Designing a minibinder for a Massilia NUDIX protein

A tryptophan on one helix of a NUDIX domain-containing protein from Massilia offers a binder a broad ring to lie against and an NH to hydrogen bond with. This protein is our target, and the binder is a helical minibinder of 85 residues. Every structure and binding effect here is a computational prediction, with no experimental measurements behind it.

The target: MNAQWCTGPYPADLPVKQIYALIFDAQGRLLLQDDGGRYNLPGGKPEAGEDLILTLQRECLEESQVTMRAIQYLGYVRVGDAQGDYAQVRMVASLDMALPVGIDVATGKSYGRVMVEPEKAIALLGWGEHGRQQIEFAAWIFSHYMKRTALAHDIENLPAGLY

The starting binder: MEEIKERLKKFIEGMAGGDPNPEKIAEELMEVMKAIDEYEEEYEEMDEEDEEILEALISILMMAIQNGSGDSEMMRKLLRILDRM

Modelled complex:
Amino acid sequence: MNAQWCTGPYPADLPVKQIYALIFDAQGRLLLQDDGGRYNLPGGKPEAGEDLILTLQRECLEESQVTMRAIQYLGYVRVGDAQGDYAQVRMVASLDMALPVGIDVATGKSYGRVMVEPEKAIALLGWGEHGRQQIEFAAWIFSHYMKRTALAHDIENLPAGLY
Amino acid sequence: MEEIKERLKKFIEGMAGGDPNPEKIAEELMEVMKAIDEYEEEYEEMDEEDEEILEALISILMMAIQNGSGDSEMMRKLLRILDRM
């Protein structure tokens, strides 16, 4: 199995299996899920009829009890395995609300939620080079674009390439 | 500012090309980011006009990323805007 960070829209013939969010707070820290010392980004698989933005919003609320603003398409990870290639879509977003950490009613699980500096997130995730690439780019976009346009939060204004 | 413009032009042309190479495109993106970071480090006290130009260049970058290979007319518009800056 291999994974490659890719910039630009994912190809139409590459199936999208999951979507994940890189969520930054005002201090530029990245949200990670802490599952007993195993770290990941919030996200998951689309449900039937669900678009990617709705999937992301639902998964982040269910798994991490957060809402997001200014959701922007960042890119995708091309994953290759024995059954063929697929995409994991990555969105970058600003943290909106963080509700008390709770138990996911669908699974009965409780995940920790941590906000860490991007360099620490790279180390905690341990994904190697593709993880470094996507997190460095996300943090750069957040710093240079999303913070400067903090009031630009309307999902309806996303570029057409995301739909 | 001219280096940023050149790197951004190369990035957009690479995404608009007939046979885009994801690894090459990723490298060109990193060069755009590096050029912007170096400019900001050298000119930490930018005036308002230069800040507006930089914001426009970053907006062009975001539009290219989000509309990449799917809209060659958009890519040509971005290149024309870039040439006039």
């Amino acid at each position: 199995m291999n994974a490659q960070w890719c910039t630009g829209p994912y190809p139409a013939d590459l199936p999208v299996k999951q979507i994940y969010a890189l969520i930054f707070d005002a201090q530029g820290r990245l949200l990670l899920q802490d599952d007993g010392g195993r770290y990941n980004l919030p996200g998951g698989k689309p449900e039937a009829g669900e678009d990617l933005i709705l999937t992301l919003q639902r998964e982040c609320l269910e798994e991490s009890q957060v809402t997001m603003r200014a959701i922007q398409y960042l890119g995708y990870v091309r994953v290759g395995d024995a059954q063929g290639d697929y995409a994991q879509v990555r969105m970058v977003a600003s943290l909106d609300m963080a509700l008390p950490v709770g138990i996911d009613v669908a699974t009965g699980k409780s995940y920790g939620r941590v906000m860490v500096e991007p360099e620490k997130a790279i180390a905690l995730l341990g994904w190697g080079e593709h993880g470094r690439q996507q997190i460095e780019f996300a943090a750069w976009i957040f710093s240079h674009y999303m913070k400067r346009t903090a009031l630009a939060h309307d999902i309806e204004n996303l570029p057409a390439g995301l739909y | 500012m001219e280096e940023i413009k050149e790197r951004l032009k190369k990035f957009i042309e690479g995404m608009a090309g007939g046979d885009p190479n994801p690894e090459k495109i990723a490298e060109e993106l990193m060069e755009v980011m590096k050029a912007i970071d170096e400019y900001e480090e050298e000119y930490e006290e930018m005036d308002e006009e230069d800040e507006e130009i930089l914001e426009a260049l970053i907006s062009i970058l975001m539009m290219a990323i989000q509309n990449g290979s799917g809209d060659s007319e958009m890519m040509r518009k971005l290149l024309r805007i870039l040439d006039r800056m």

The tryptophan is the target's W140, sharing its helix with F137, I141, H144 and Y145. Nearby are Q72 and Y73 on a strand, and T7 and R148 in loops. The binder meets this surface mainly with its second and third helices. A script picks the swaps, making each mutant from the running best.

The first mutant is G14A+I65V+N67G. The binder's I65, on helix 3, rests against the target's T7 and F137, N67 grazes the target's P9, and G14 has no steady contact. Its affinity is estimated to be higher than that of the starting design. V65 and G67 keep the same partners, and A14 stays off the target. Alanine may steady helix 1, though the swaps cannot be judged separately. All three carry forward.

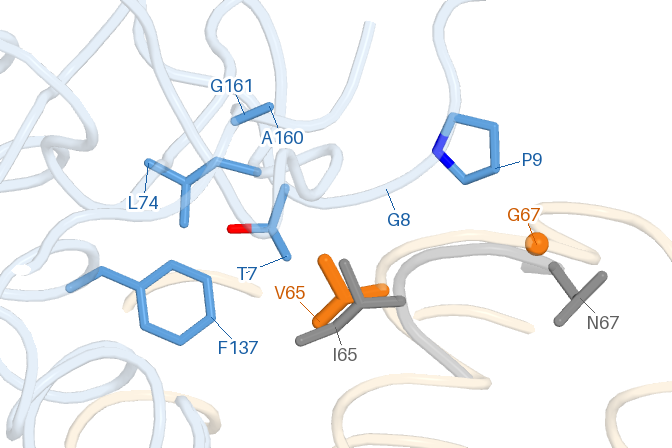
I65V and N67G near the target's T7, P9 and F137, with old side chains gray, new ones orange and target residues blue. In every panel, a dashed line is a polar contact in that particular model; the description keeps to bonds found in a majority of the models.

Next is K5I+I36V. The binder's K5, on helix 1, is away from the interface, while I36 on helix 2 leans on the target's W140. Under this pair, predicted affinity goes up. V36 still meets the ring and I5 makes no steady contact, so the contacts leave the gain unexplained. This becomes the running best.

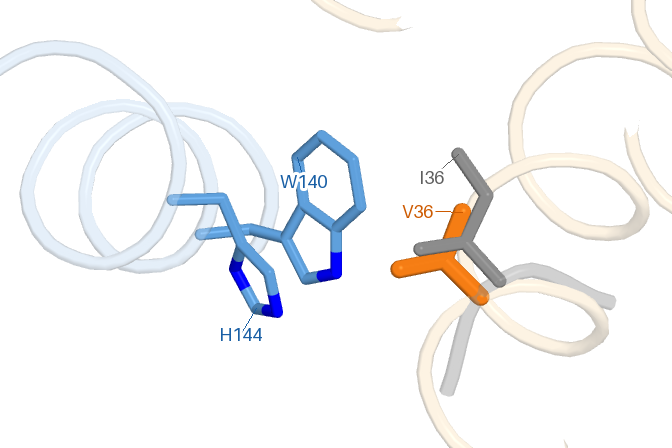
I36V beside the target's W140 and H144.

K34R+L82I changes binder positions on helices 2 and 4, neither in steady contact with the target. It is modelled to be about as good a binder as the running best. The new side chains also stay clear, as might be expected of conservative swaps outside the interface. Neither is kept.

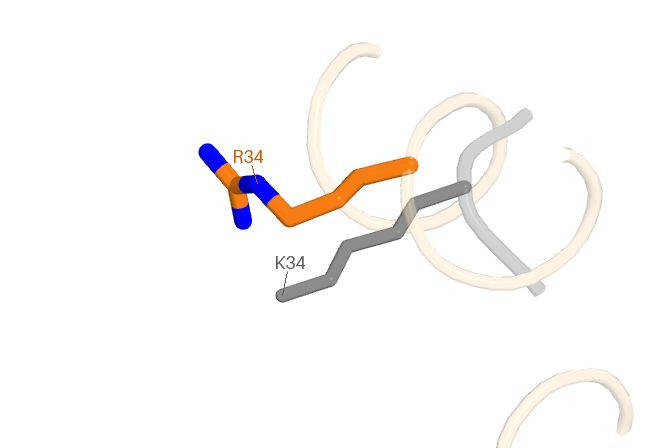
K34R, with no target residue close enough to draw.

In P22S+D37A, the binder's P22 lies against the target's Q4, and D37 hydrogen bonds to the target's W140. Affinity is estimated to be far lower than that of the running best. S22 hydrogen bonds to Q4 and touches the target's C6, but A37 loses hold of the tryptophan. Alanine cannot accept a bond from the ring NH, a plausible cost, although losing the rigid proline may matter too.

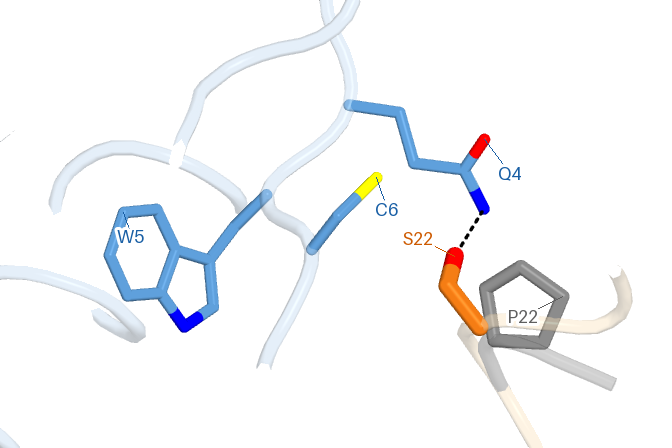
P22S near the target's Q4, W5 and C6.

M15L+M33R+L78E follows. The binder's M15 brushes the target's T7 and G8, M33 spans the target's F137 and W140, and L78 on helix 4 has no steady contact. Under these swaps, computed affinity drops sharply, and no reliable bound arrangement emerges. Putting a charged arginine in that aromatic patch is a possible cause, but this mutant cannot isolate it.

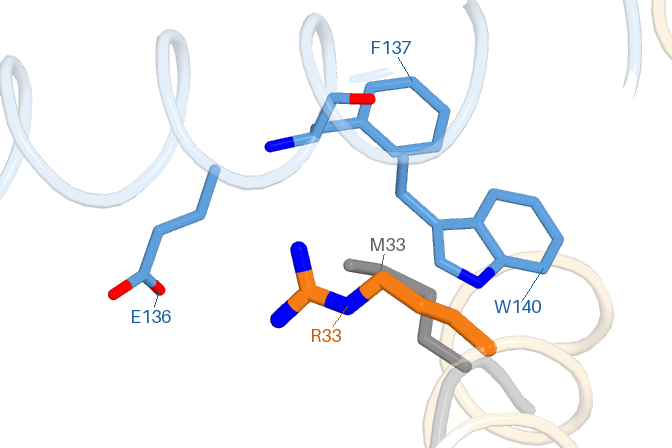
M33R by the target's E136, F137 and W140.

L29Q+M62R+V65F alters a group of hydrophobic binder residues: L29 touches the target's F137, M62 covers its I141 and Y145, and V65 meets its T7 and F137. The mutant is predicted to be a much worse binder than the running best. Q29 hydrogen bonds to T7 and still touches F137, R62 bonds to Y145 but leaves I141, and F65 trades T7 for the target's L74 and I141. The new bonds probably fail to repay the burial of polar groups, and phenylalanine may crowd the site.

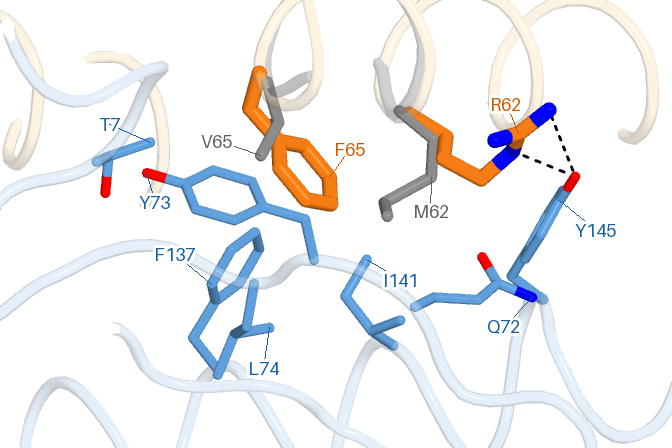
V65F and M62R among the target's T7, L74, F137, I141 and Y145.

D37Q+S59A replaces the binder's hydrogen bond partner for W140, along with a helix 3 serine that skims the target's Y145. Its affinity is estimated to be far below that of the running best, and the complex is too uncertain to read contacts from. Glutamine can accept hydrogen bonds, but it may lack the right length or charge here. S59A could also contribute.

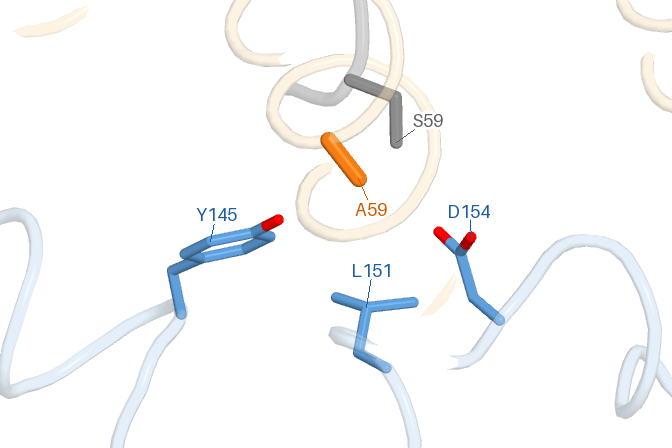
S59A near the target's Y145, L151 and D154.

Now L78E is tried alone, replacing the binder's helix 4 leucine that has no steady target contact. Under L78E, predicted affinity goes up. E78 stays off the target too, while the binder's E55 gains a contact with the target's T149. The effect seems indirect, perhaps through helix packing or overall charge. It also suggests that the earlier triple's loss came from M15L, M33R or both. L78E joins the running best.

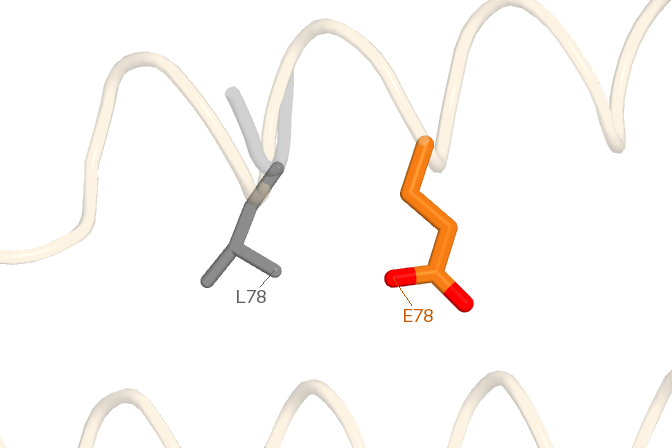
L78E, with the old binder laid onto the new pose and no target residue near enough to draw.

Q66N shortens a helix 3 side chain that hydrogen bonds to the target's Q72 and the backbone of its Y73, while also resting on Y73. This mutant is expected to be a worse binder than the running best. N66 only grazes those residues and the target's P9, and the binder's E55 leaves T149. Asparagine has the same amide with one methylene less, so reach appears to matter.

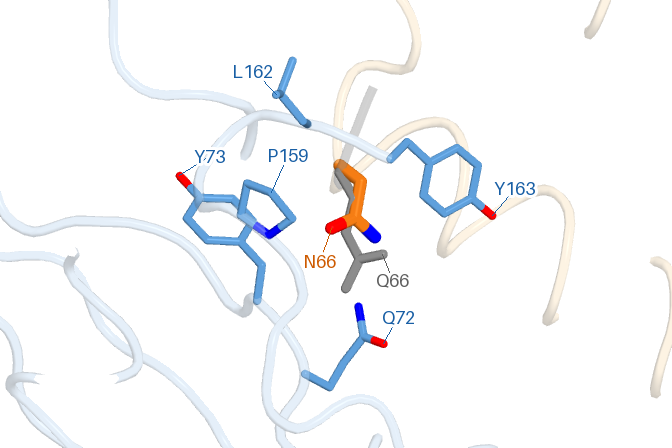
Q66N beside the target's Q72, Y73 and P159.

L29Y changes the binder's helix 2 leucine, which in the running best sits against the target's T7 and F137. Affinity is estimated to be far lower, and the binder finds no dependable placement. As a lone swap, it points directly at this position: the space likely suits a compact nonpolar side chain better than a large ring with a hydroxyl.

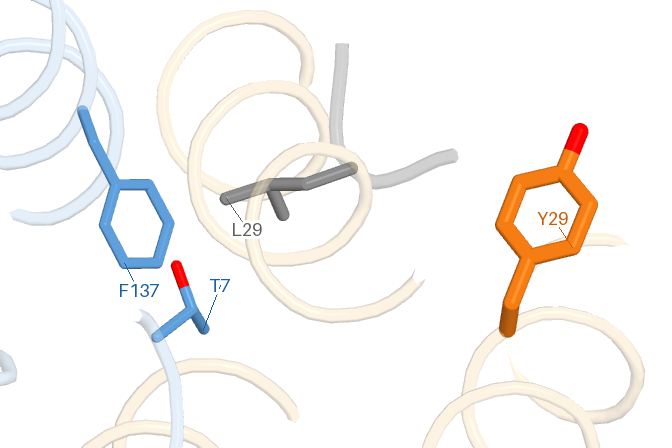
L29Y laid onto the earlier design's pose, near the target's T7 and F137.

In P22E+L54F+Q66N, the binder's P22 lightly touches the target's Q4 and C6, L54 just reaches its R148, and Q66 bonds to its strand. Under these swaps, modelled affinity falls steeply. E22 meets C6, F54 lies against R148 and N66 touches Y73, but the strand hydrogen bonds vanish. The binder's M62 gains Q72, while its I25, E55 and I58 lose the target's T7, T149 and H144 respectively. The drop exceeds that of Q66N alone, so the other swaps probably add to it.

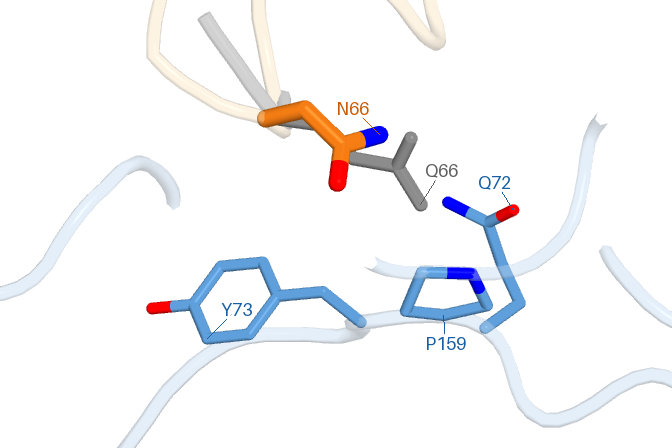
Q66N near the target's Q72, Y73 and P159.

F11H+L29M+D37M changes the binder's F11 and L29, which both meet the target's T7, with L29 also on F137, and removes the D37 bond to W140. It is predicted to be a far worse binder than the running best, with no trustworthy complex. Histidine is more polar than phenylalanine, and methionine poorly imitates either a branched leucine or a carboxylate. Any of these could be responsible.

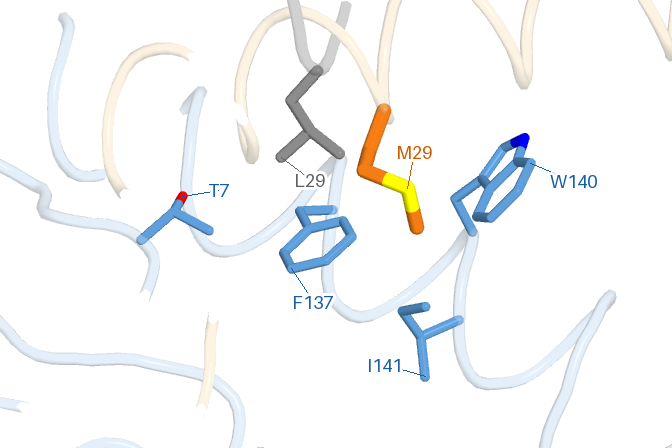
L29M laid onto the earlier design's pose, by the target's T7, F137, W140 and I141.

M63I+Q66N+G68E combines swaps at the binder's noncontacting M63, its strand-bonding Q66 and its loop residue G68, which brushes the target's P9. Affinity is estimated to be lower than that of the running best. I63 stays clear and E68 still brushes P9. This time N66 bonds to the target's Q72 and touches Y73 and L162, but amid other shifting contacts, the Y73 backbone bond is again missing. That bond may be what requires glutamine's length.

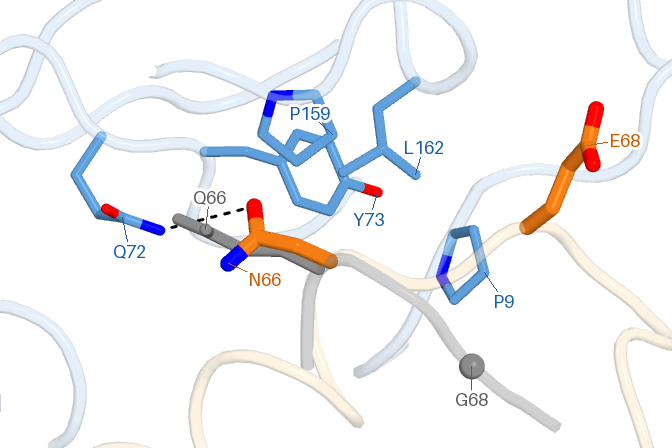
Q66N and G68E near the target's P9, Q72, Y73 and L162.

In I25S+L61I+Q66A, the binder's I25 rests on the target's T7, L61 on its W140, and Q66 bonds to Q72 and Y73. Under this combination, predicted affinity goes down a long way. I61 keeps W140, but S25 hardly reaches T7 and A66 makes no hydrogen bonds. The binder shifts, with its F11 and V65 leaving T7 and the start of helix 2 gaining contacts with the target's Q4, C6 and T7. Shrinking both I25 and Q66 plausibly loosens its seating.

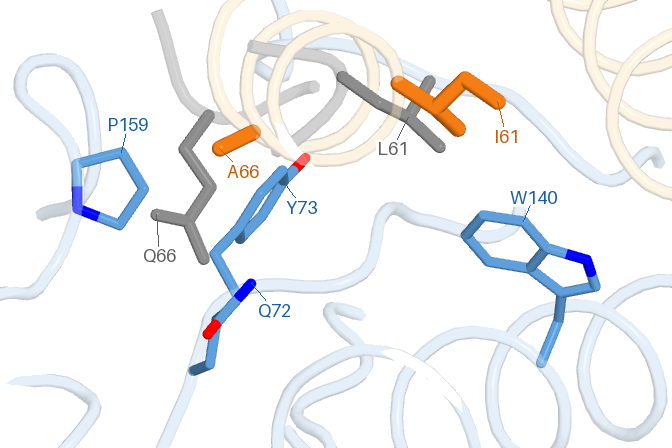
Q66A and L61I by the target's Q72, Y73 and W140.

V36A+E55P changes the binder's V36, against the target's W140, and E55, against its T149. The mutant is computed to be a much worse binder than the running best. A36 still touches W140 and the binder's P22 settles against the target's C6, while P55 leaves T149 and only grazes R148. Proline may distort helix 3, and alanine may cover too little of the ring.

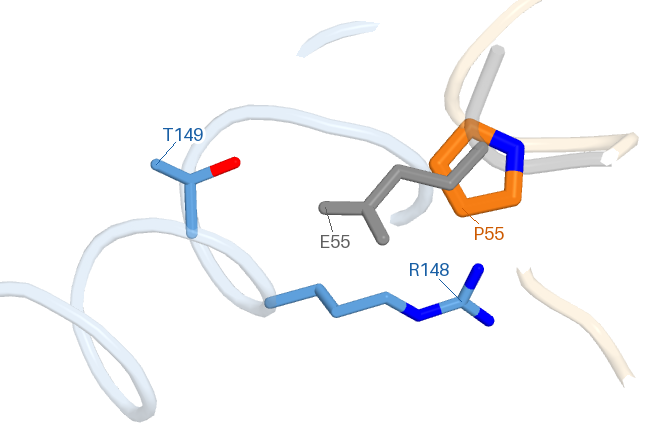
E55P near the target's R148 and T149.

The best design overall is K5I+G14A+I36V+I65V+N67G+L78E. It is predicted to bind far better than the start, with a confidently modelled interface.

Its sequence: MEEIIERLKKFIEAMAGGDPNPEKIAEELMEVMKAVDEYEEEYEEMDEEDEEILEALISILMMAVQGGSGDSEMMRKELRILDRM

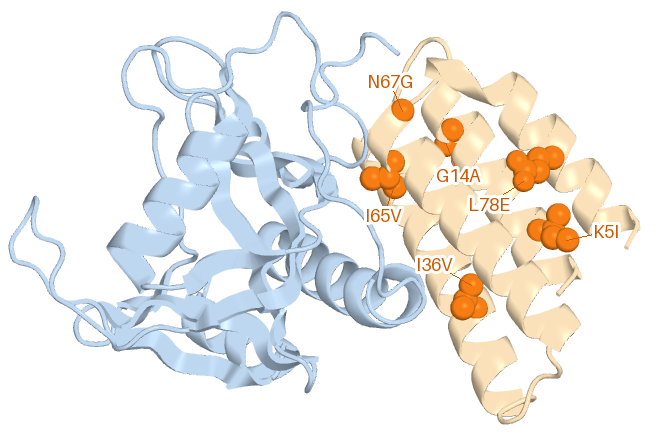
The final complex, with the target pale blue, the binder pale orange and side chains that differ from the start as orange spheres.

The predictions favor a close hydrophobic cover for this target. The binder's M33, V36, I58 and L61 surround the target's W140, and its L29, M33 and V65 meet F137. The binder's M62 covers I141 and Y145, while its F11 and I25 rest on T7. Valine suffices at binder positions 36 and 65, and leucine is clearly preferred to tyrosine at 29.

Around that patch, the predictions favor well-placed polar groups. The best support is for glutamine at binder position 66, reaching the target's Q72 and Y73 backbone. Aspartate at 37 for W140 also looks valuable, though it is never swapped alone. The binder's E40 bonds to the target's H144 and forms a salt bridge with R148, but goes untested. Away from the interface, glutamate is favored over leucine at binder position 78.

They argue against shortening the binder's Q66 and, more tentatively because those swaps come in groups, against charges or extra bulk in the hydrophobic patch and proline within helix 3.